Student: What chemical problem does this site pose for an antibody?

Tutor: It is mostly a surface of beta strands, where acidic and basic side chains lie among hydrophobic ones. A binder has to cover the greasy patches while finding partners for neighboring charges of both signs. The target is a DRBM domain-containing protein from Rotaria, possibly just one domain of it. All structures and binding effects here are computed, not measured.

Student: The target sequence is: MQQASPIKVINDLARRNKIFVEYRLEKESGPAHAKIYTVRLYVGDKDYVGTERSIKLAQRAAAQLALDDHRNLLITNNYDQDISQTNGKIYS

The starting antibody, numbered sequentially along each chain, is: VH: QVQLLQGGAGLLKPSETLSLTCAVYGGSVSDFYWSWIRQPPGKGLEWIGEIFSKGYAFYNPSLESRISISVDTSKNQVFLRVRFVTAADTAVYFCSGVGRGELSPYDREIWGQGTMVTVSS VL: DIVMTQSPLSLPVTPGEPASISCRSSQSLLHPSGVNSIVWYLQKPGQAPHLLIYLGSSRASGVPGRFSGSGSGTDFTLKISRVEVEDVGVYYCMQTFQRLKTFGQGTKLEIK

Predicted complex (target, then binder):
Amino acid sequence: MQQASPIKVINDLARRNKIFVEYRLEKESGPAHAKIYTVRLYVGDKDYVGTERSIKLAQRAAAQLALDDHRNLLITNNYDQDISQTNGKIYS
Amino acid sequence: QVQLLQGGAGLLKPSETLSLTCAVYGGSVSDFYWSWIRQPPGKGLEWIGEIFSKGYAFYNPSLESRISISVDTSKNQVFLRVRFVTAADTAVYFCSGVGRGELSPYDREIWGQGTMVTVSS
Amino acid sequence: DIVMTQSPLSLPVTPGEPASISCRSSQSLLHPSGVNSIVWYLQKPGQAPHLLIYLGSSRASGVPGRFSGSGSGTDFTLKISRVEVEDVGVYYCMQTFQRLKTFGQGTKLEIK
């Protein structure tokens, strides 16, 4: 049985609990053949930062940190009961 | 190359609503993550809030009940509204954008020149 | 909230001399990945702030090499190896570790 990627697991968890998720590239560094990427993952009111040799690997590393910290995501869910409309409002 | 032109009312009475705009020229409002920052005269900087893709916004909790930030892609503008202003809201207000995409987004950080807002007594 | 404390608040310098500005956070800004979520800004007189350093030590594009950022955890330093007249203004650190961003009080760098 194949395990789901941390990216998929975090996205599914956030969707089920109505938590905001976004990945942001923050840095690209190093020579052309050995680039290093820093990605910030926003999950609710928490941030996780991954640094890896590709954007996808950095996203996966950040998502794994969020999974390792899943108890804080549950705390974010409790906060979500208060003011999901106050933070993360959708404007058109 | 990308330029920001800030607009909106500069003199308000207490309890009025502050409405500010940040118009984007030479680029698309969708190419940036947007923040608002303010600075009372002679004082330091205070972060007001940010808006992410799909219209998600996060606000400074101390101001959260009175603030809204929005983006209008058809007008290519970012907006800030602050309701029920008091003298404590007197400040220069800045909009700031950080570039999106595979290039380092901080190499594409841009700021407006600021809008002075005075709330009278 | 993470409190950012700068010192000194006023820094008179002679052109050509080095300058050093300290910023201390009330909690660690270090991520498990090894990066620190802190940025440095300069606000020149009459202007908006502009970015100098991000992620603790990364110099923004177009920023002169005389500027450097260092430190980790709770203690951070911005250094100017040789101050020039154009460097006058107020320097701010800002933490980006939490969603709620907070600035230091600012350090006014002046030519004496």

I'll label binder residues heavy or light and leave target residues unlabelled. What does light Arg99Thr do?

Tutor: It is predicted to diminish binding sharply, and no reliable pose emerges. In CDR-L3, the arginine forms a salt bridge with Asp47, hydrogen-bonds to the backbones of Gly44 and Lys46, and lies against Tyr42 and Asp45. Short, neutral threonine probably cannot replace that reach or charge.

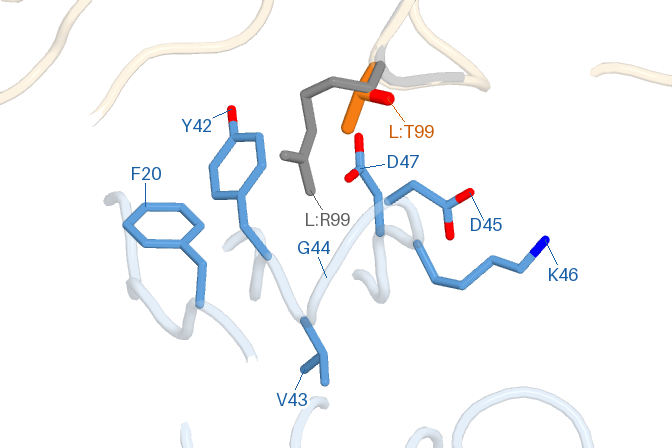
Light Arg99Thr is overlaid on the earlier pose near Tyr42, Asp45 and Asp47, with the old side chain gray, the new one orange and target residues blue. Dashes in these pictures mark polar contacts in a single prediction; some don't hold up in repeat predictions, and the text doesn't count them.

Student: What about heavy Lys54Ser, heavy Tyr106Ser and light His31Asn together?

Tutor: The candidate badly underperforms in silico and has no dependable pose. Heavy Tyr106 normally hydrogen-bonds to Arg24 and rests on Glu26, light His31 touches Val49, and heavy Lys54 has no steady contact. Losing two rings may cost packing, but the effects cannot be separated.

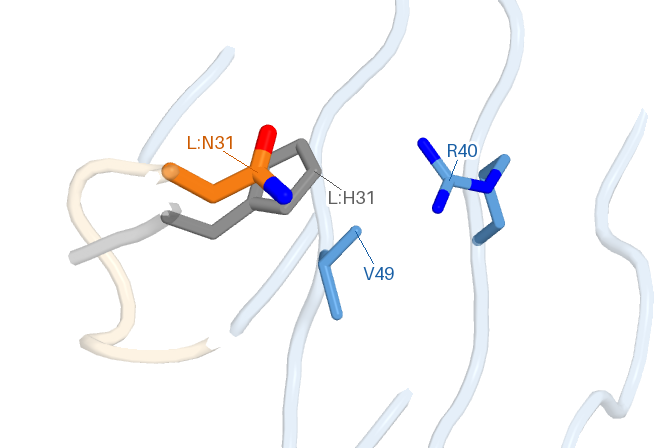
Light His31Asn is shown with Arg40 and Val49.

Student: And light Ser37Pro?

Tutor: Predicted affinity decreases steeply, leaving the pose uncertain. This CDR-L1 serine hydrogen-bonds to Arg40. Proline has no side-chain oxygen to accept that bond and may also distort the backbone.

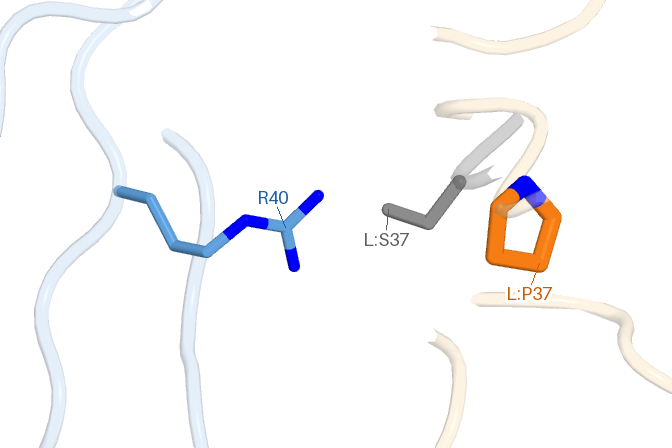
Light Ser37Pro is shown with Arg40.

Student: Suppose we combine heavy Tyr59Pro, light Ser37Asn and light Leu55Arg?

Tutor: That is predicted to destabilize the complex greatly, with no trustworthy pose. It alters the Arg40 partner and puts a positive charge where light Leu55 packs against Lys27 and Thr38, which could repel the lysine. Heavy Tyr59 has no steady contact, though proline might strain its strand. Any of these could be responsible.

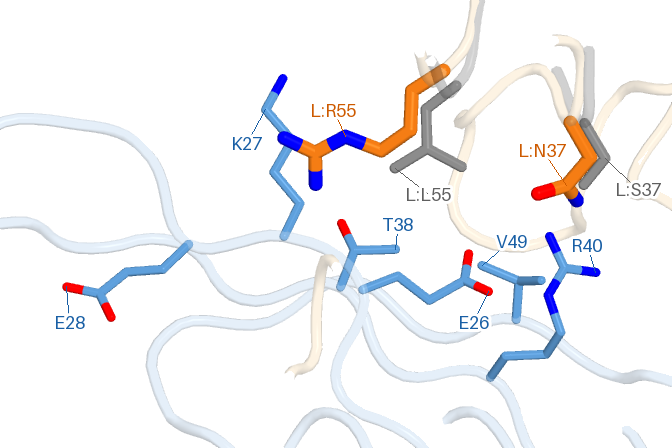
Light Leu55Arg and light Ser37Asn are overlaid on the earlier pose near Lys27, Thr38 and Arg40.

Student: How do heavy Tyr59Glu, heavy Gly101Ile and light Ser58Glu fare?

Tutor: They underperform heavily in silico, again without a settled pose. Only light Ser58 has a steady contact beforehand, touching and hydrogen-bonding to Lys27. Glutamate would complement that charge but may be too long, or replacing heavy Gly101 may reshape CDR-H3. The contacts don't decide it.

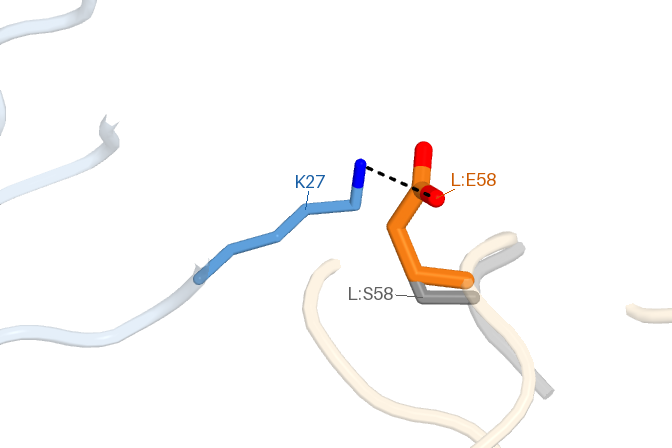
Light Ser58Glu is shown with Lys27.

Student: What happens with heavy Tyr33Ala?

Tutor: Predicted affinity decreases drastically, and the antibody cannot be placed reliably. The CDR-H1 tyrosine hydrogen-bonds to Glu22 and packs against Arg24. Alanine removes both ring and hydroxyl, probably leaving a gap over that strand.

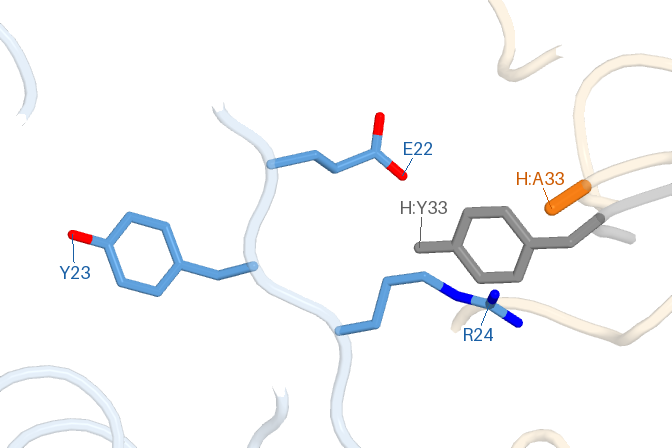
Heavy Tyr33Ala is shown with Glu22, Tyr23 and Arg24.

Student: And light Ser33Ala?

Tutor: Predicted binding is essentially unchanged, so the starting design remains the best design so far. The CDR-L1 serine hydrogen-bonds to the Val49 backbone and touches Gly50. Alanine only grazes those residues and Thr51, and light Leu55 loses touch with Thr38. That hydrogen bond seems dispensable, perhaps because water can replace it.

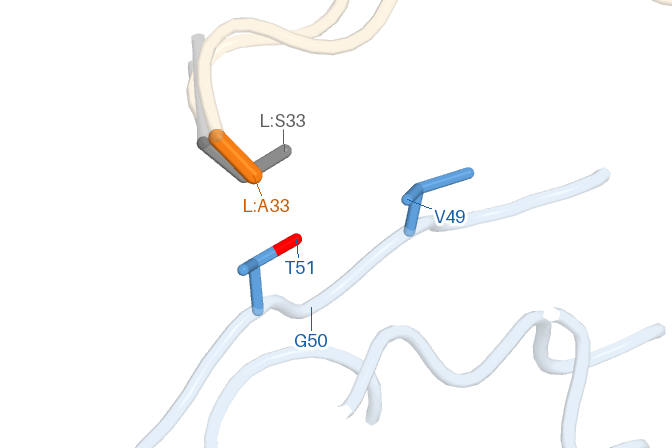
Light Ser33Ala is shown with Val49, Gly50 and Thr51.

Student: What does heavy Pro105Val do?

Tutor: It is predicted to boost binding and is carried forward. The CDR-H3 proline rests on Leu25 and Glu26. Valine packs against Arg24 and Glu26 and makes a backbone-to-backbone hydrogen bond with Leu25. Unlike proline, it has a backbone NH, which plausibly helps the loop pair with the target strand.

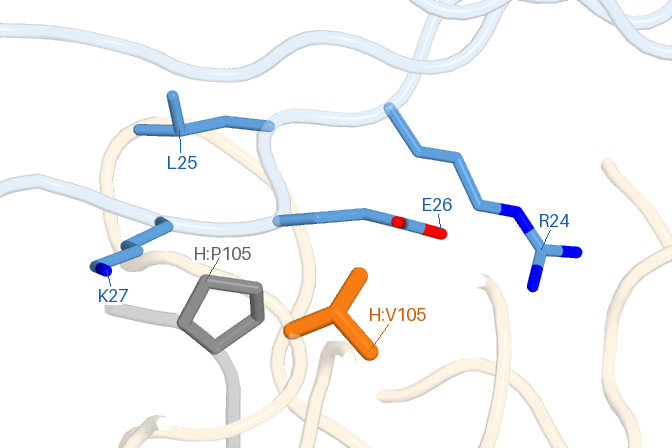
Heavy Pro105Val is shown with Arg24, Leu25 and Glu26.

Student: On that background, what about light Leu55Met?

Tutor: It is predicted to destabilize the complex markedly. In the best design so far, this CDR-L2 leucine contacts Glu26, Lys27 and Thr38, while methionine keeps only the latter two. Arg24 also loses its salt bridge with heavy Glu50 and its packing with heavy Phe52. Leucine's branched shape may help seat the whole antibody.

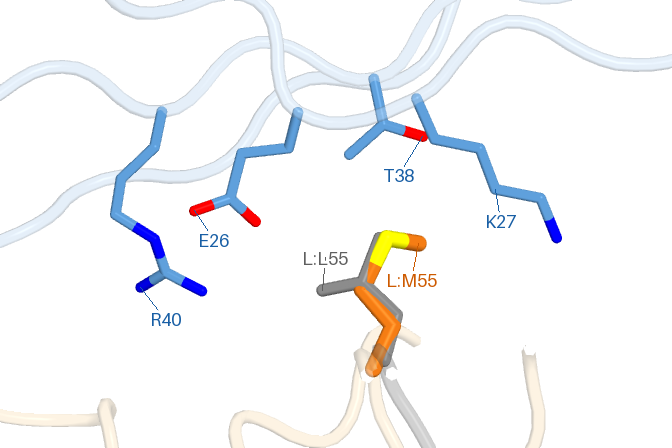
Light Leu55Met is shown with Glu26, Lys27 and Thr38.

Student: And heavy Val105Ile with light Ser33Trp and light Leu55Lys?

Tutor: Predicted affinity decreases sharply, and no convincing pose remains. Isoleucine enlarges the residue beside Arg24 and Glu26, tryptophan adds bulk where serine just brushes Val49 and Gly50, and lysine brings a like charge toward Lys27. Crowding and repulsion are both plausible, but neither is isolated.

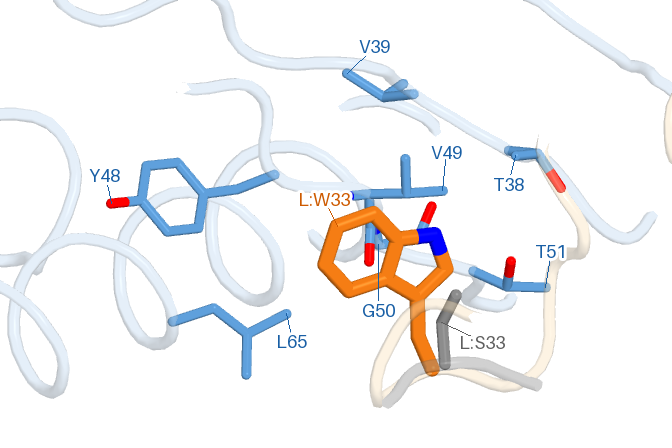
Light Ser33Trp is overlaid on the earlier pose near Val49, Gly50 and Thr51.

Student: How does heavy Tyr56Gln do?

Tutor: It underperforms the best design so far in silico. The CDR-H2 tyrosine packs against Phe20. Glutamine still reaches that ring and also touches Thr86, but its polar amide is probably a poorer partner for a hydrophobic face.

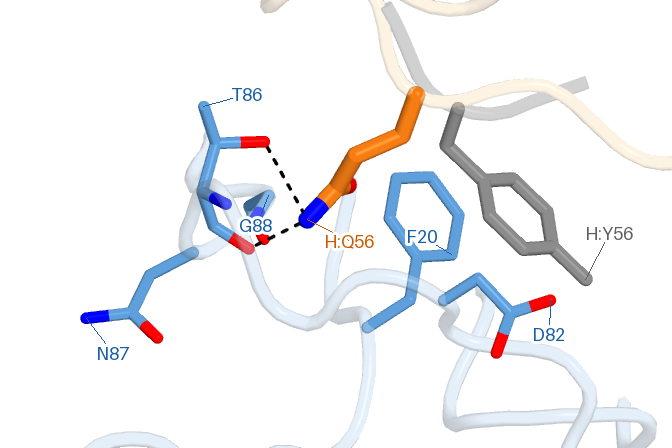
Heavy Tyr56Gln is shown with Phe20 and Thr86.

Student: What about light Ser57Asp?

Tutor: It is predicted to stabilize the complex and joins heavy Val105 in the best design so far. The CDR-L2 serine has no steady contact, and aspartate only skims Lys27. Attraction between opposite charges, which needs no tight packing, may explain the gain.

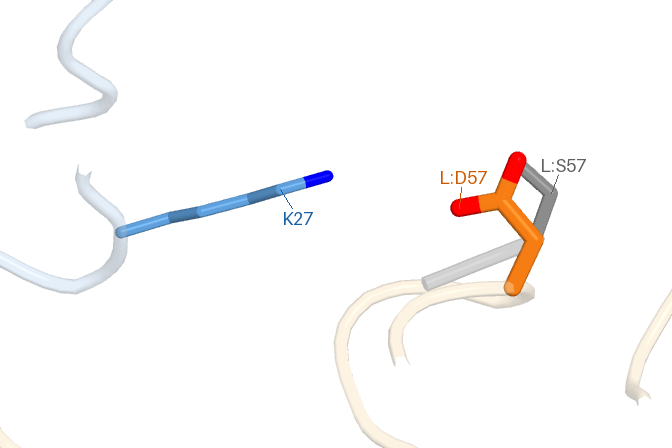
Light Ser57Asp is shown with Lys27.

Student: And light His31Arg?

Tutor: It is predicted to diminish binding strongly. Like the CDR-L1 histidine, arginine packs against Val49. It adds a salt bridge and a backbone hydrogen bond with Asp47, but sits close to positively charged Arg40. Elsewhere, the heavy chain gains contacts with Glu22 and Asp45 and loses those with Asn87, while light Val35 leaves Val49. Repulsion and rearrangement apparently outweigh the new bonds.

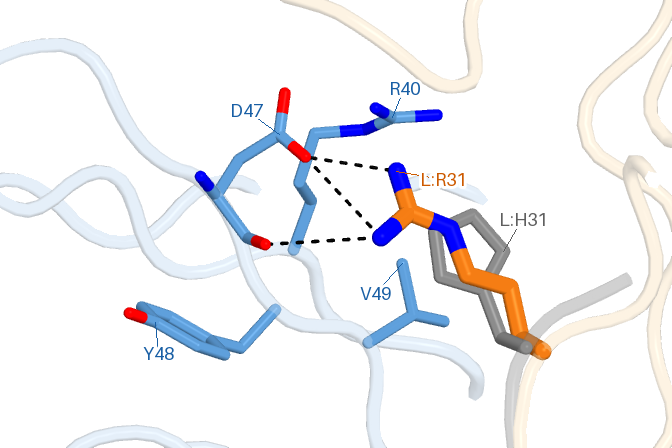
Light His31Arg is shown with Arg40, Asp47 and Val49.

Student: What does heavy Tyr56Val give?

Tutor: Predicted affinity holds about level, and the substitution is not adopted here. Tyrosine now contacts Phe20 and Gly88, whereas valine keeps only Phe20, and heavy Phe58 and heavy Tyr59 let go of Asn87. Taken with the glutamine result, this suggests that Phe20 needs a hydrophobic partner, though not necessarily a ring.

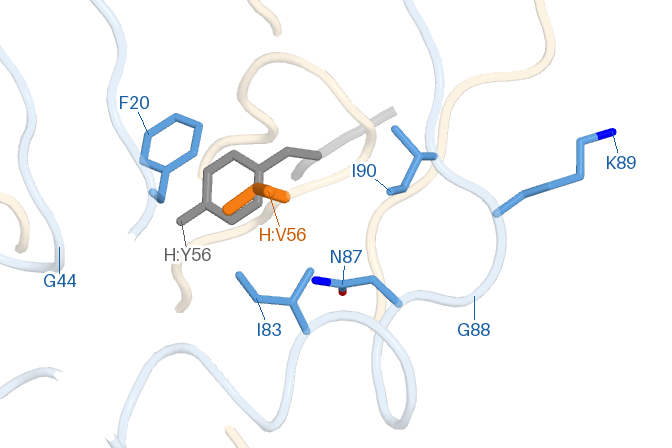
Heavy Tyr56Val is shown with Phe20, Asn87 and Gly88.

Student: Suppose we make heavy Ser104Thr, light Ser37Lys and light Ser58Asp?

Tutor: The candidate underperforms by a wide margin in silico and yields no credible pose. Heavy Ser104 only brushes Leu25, Glu26 and Lys27, while light Ser37 and light Ser58 hydrogen-bond to Arg40 and Lys27 respectively. Lysine facing Arg40 is a natural suspect, but the other substitutions may contribute.

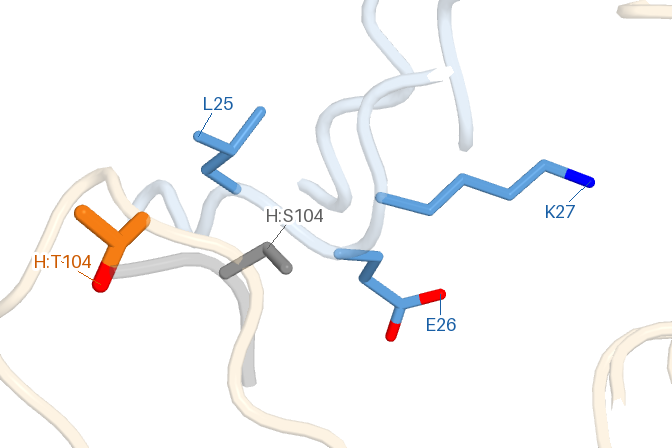
Heavy Ser104Thr is shown with Leu25, Glu26 and Lys27.

Student: And heavy Tyr56Val, heavy Ser104Pro and light Ser37Asp together?

Tutor: Predicted affinity increases, and all three are kept. Light Asp37 turns the hydrogen bond with Arg40 into a salt bridge. Heavy Pro104 packs against Leu25 and Lys27, which serine hardly reaches. Heavy Val56 stays on Phe20, joined by heavy Phe58, although light Thr96 loses its backbone hydrogen bond to Arg40 and light Ser33 leaves Gly50. Since valine alone makes little difference, the gain probably involves one or both of the others.

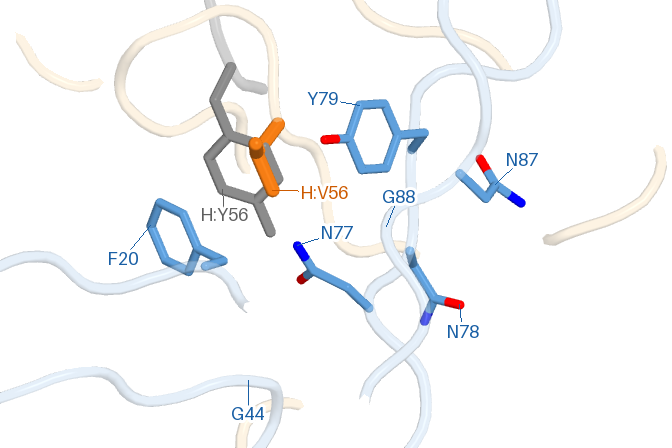
Heavy Tyr56Val is shown with Phe20, Gly44 and Gly88.

Student: Which design is best overall?

Tutor: That one, with heavy Tyr56Val, Ser104Pro and Pro105Val, plus light Ser37Asp and Ser57Asp. It far outperforms the start in silico, and its interface is confidently modelled, now including a salt bridge between light Asp57 and Lys27. Its sequence is: VH: QVQLLQGGAGLLKPSETLSLTCAVYGGSVSDFYWSWIRQPPGKGLEWIGEIFSKGVAFYNPSLESRISISVDTSKNQVFLRVRFVTAADTAVYFCSGVGRGELPVYDREIWGQGTMVTVSS VL: DIVMTQSPLSLPVTPGEPASISCRSSQSLLHPSGVNDIVWYLQKPGQAPHLLIYLGDSRASGVPGRFSGSGSGTDFTLKISRVEVEDVGVYYCMQTFQRLKTFGQGTKLEIK

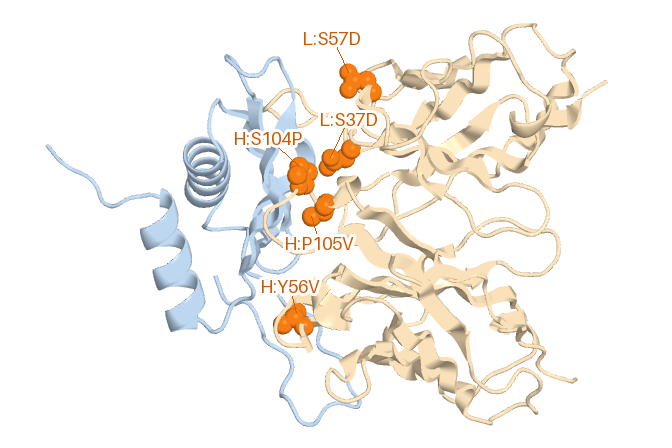
The final complex is shown with the target pale blue, the binder pale orange and the side chains that differ from the start as orange spheres.

Student: So what does this target want from a binder?

Tutor: The predictions favor keeping light Arg99 reaching toward Asp47 and the adjoining loop, heavy Tyr33 over Glu22 and Arg24, and branched light Leu55 against Lys27. They favor heavy Val105 pairing its backbone with Leu25, and a hydrophobic residue at heavy 56 on Phe20, alongside heavy Phe52. Aspartate suits light 57, near Lys27. Light Asp37 facing Arg40 and heavy Pro104 on Leu25 also look suitable, though their support comes only in combination. Light 33 tolerates either serine or alanine.

They argue against shrinking heavy Tyr33 or light Arg99, and against proline at light 37, methionine at light 55 and glutamine at heavy 56. Added positive charge near Arg40, and more tentatively near Lys27, is also disfavored. On this mixed surface, a new charge should suit all its neighbors, not just the one it pairs with.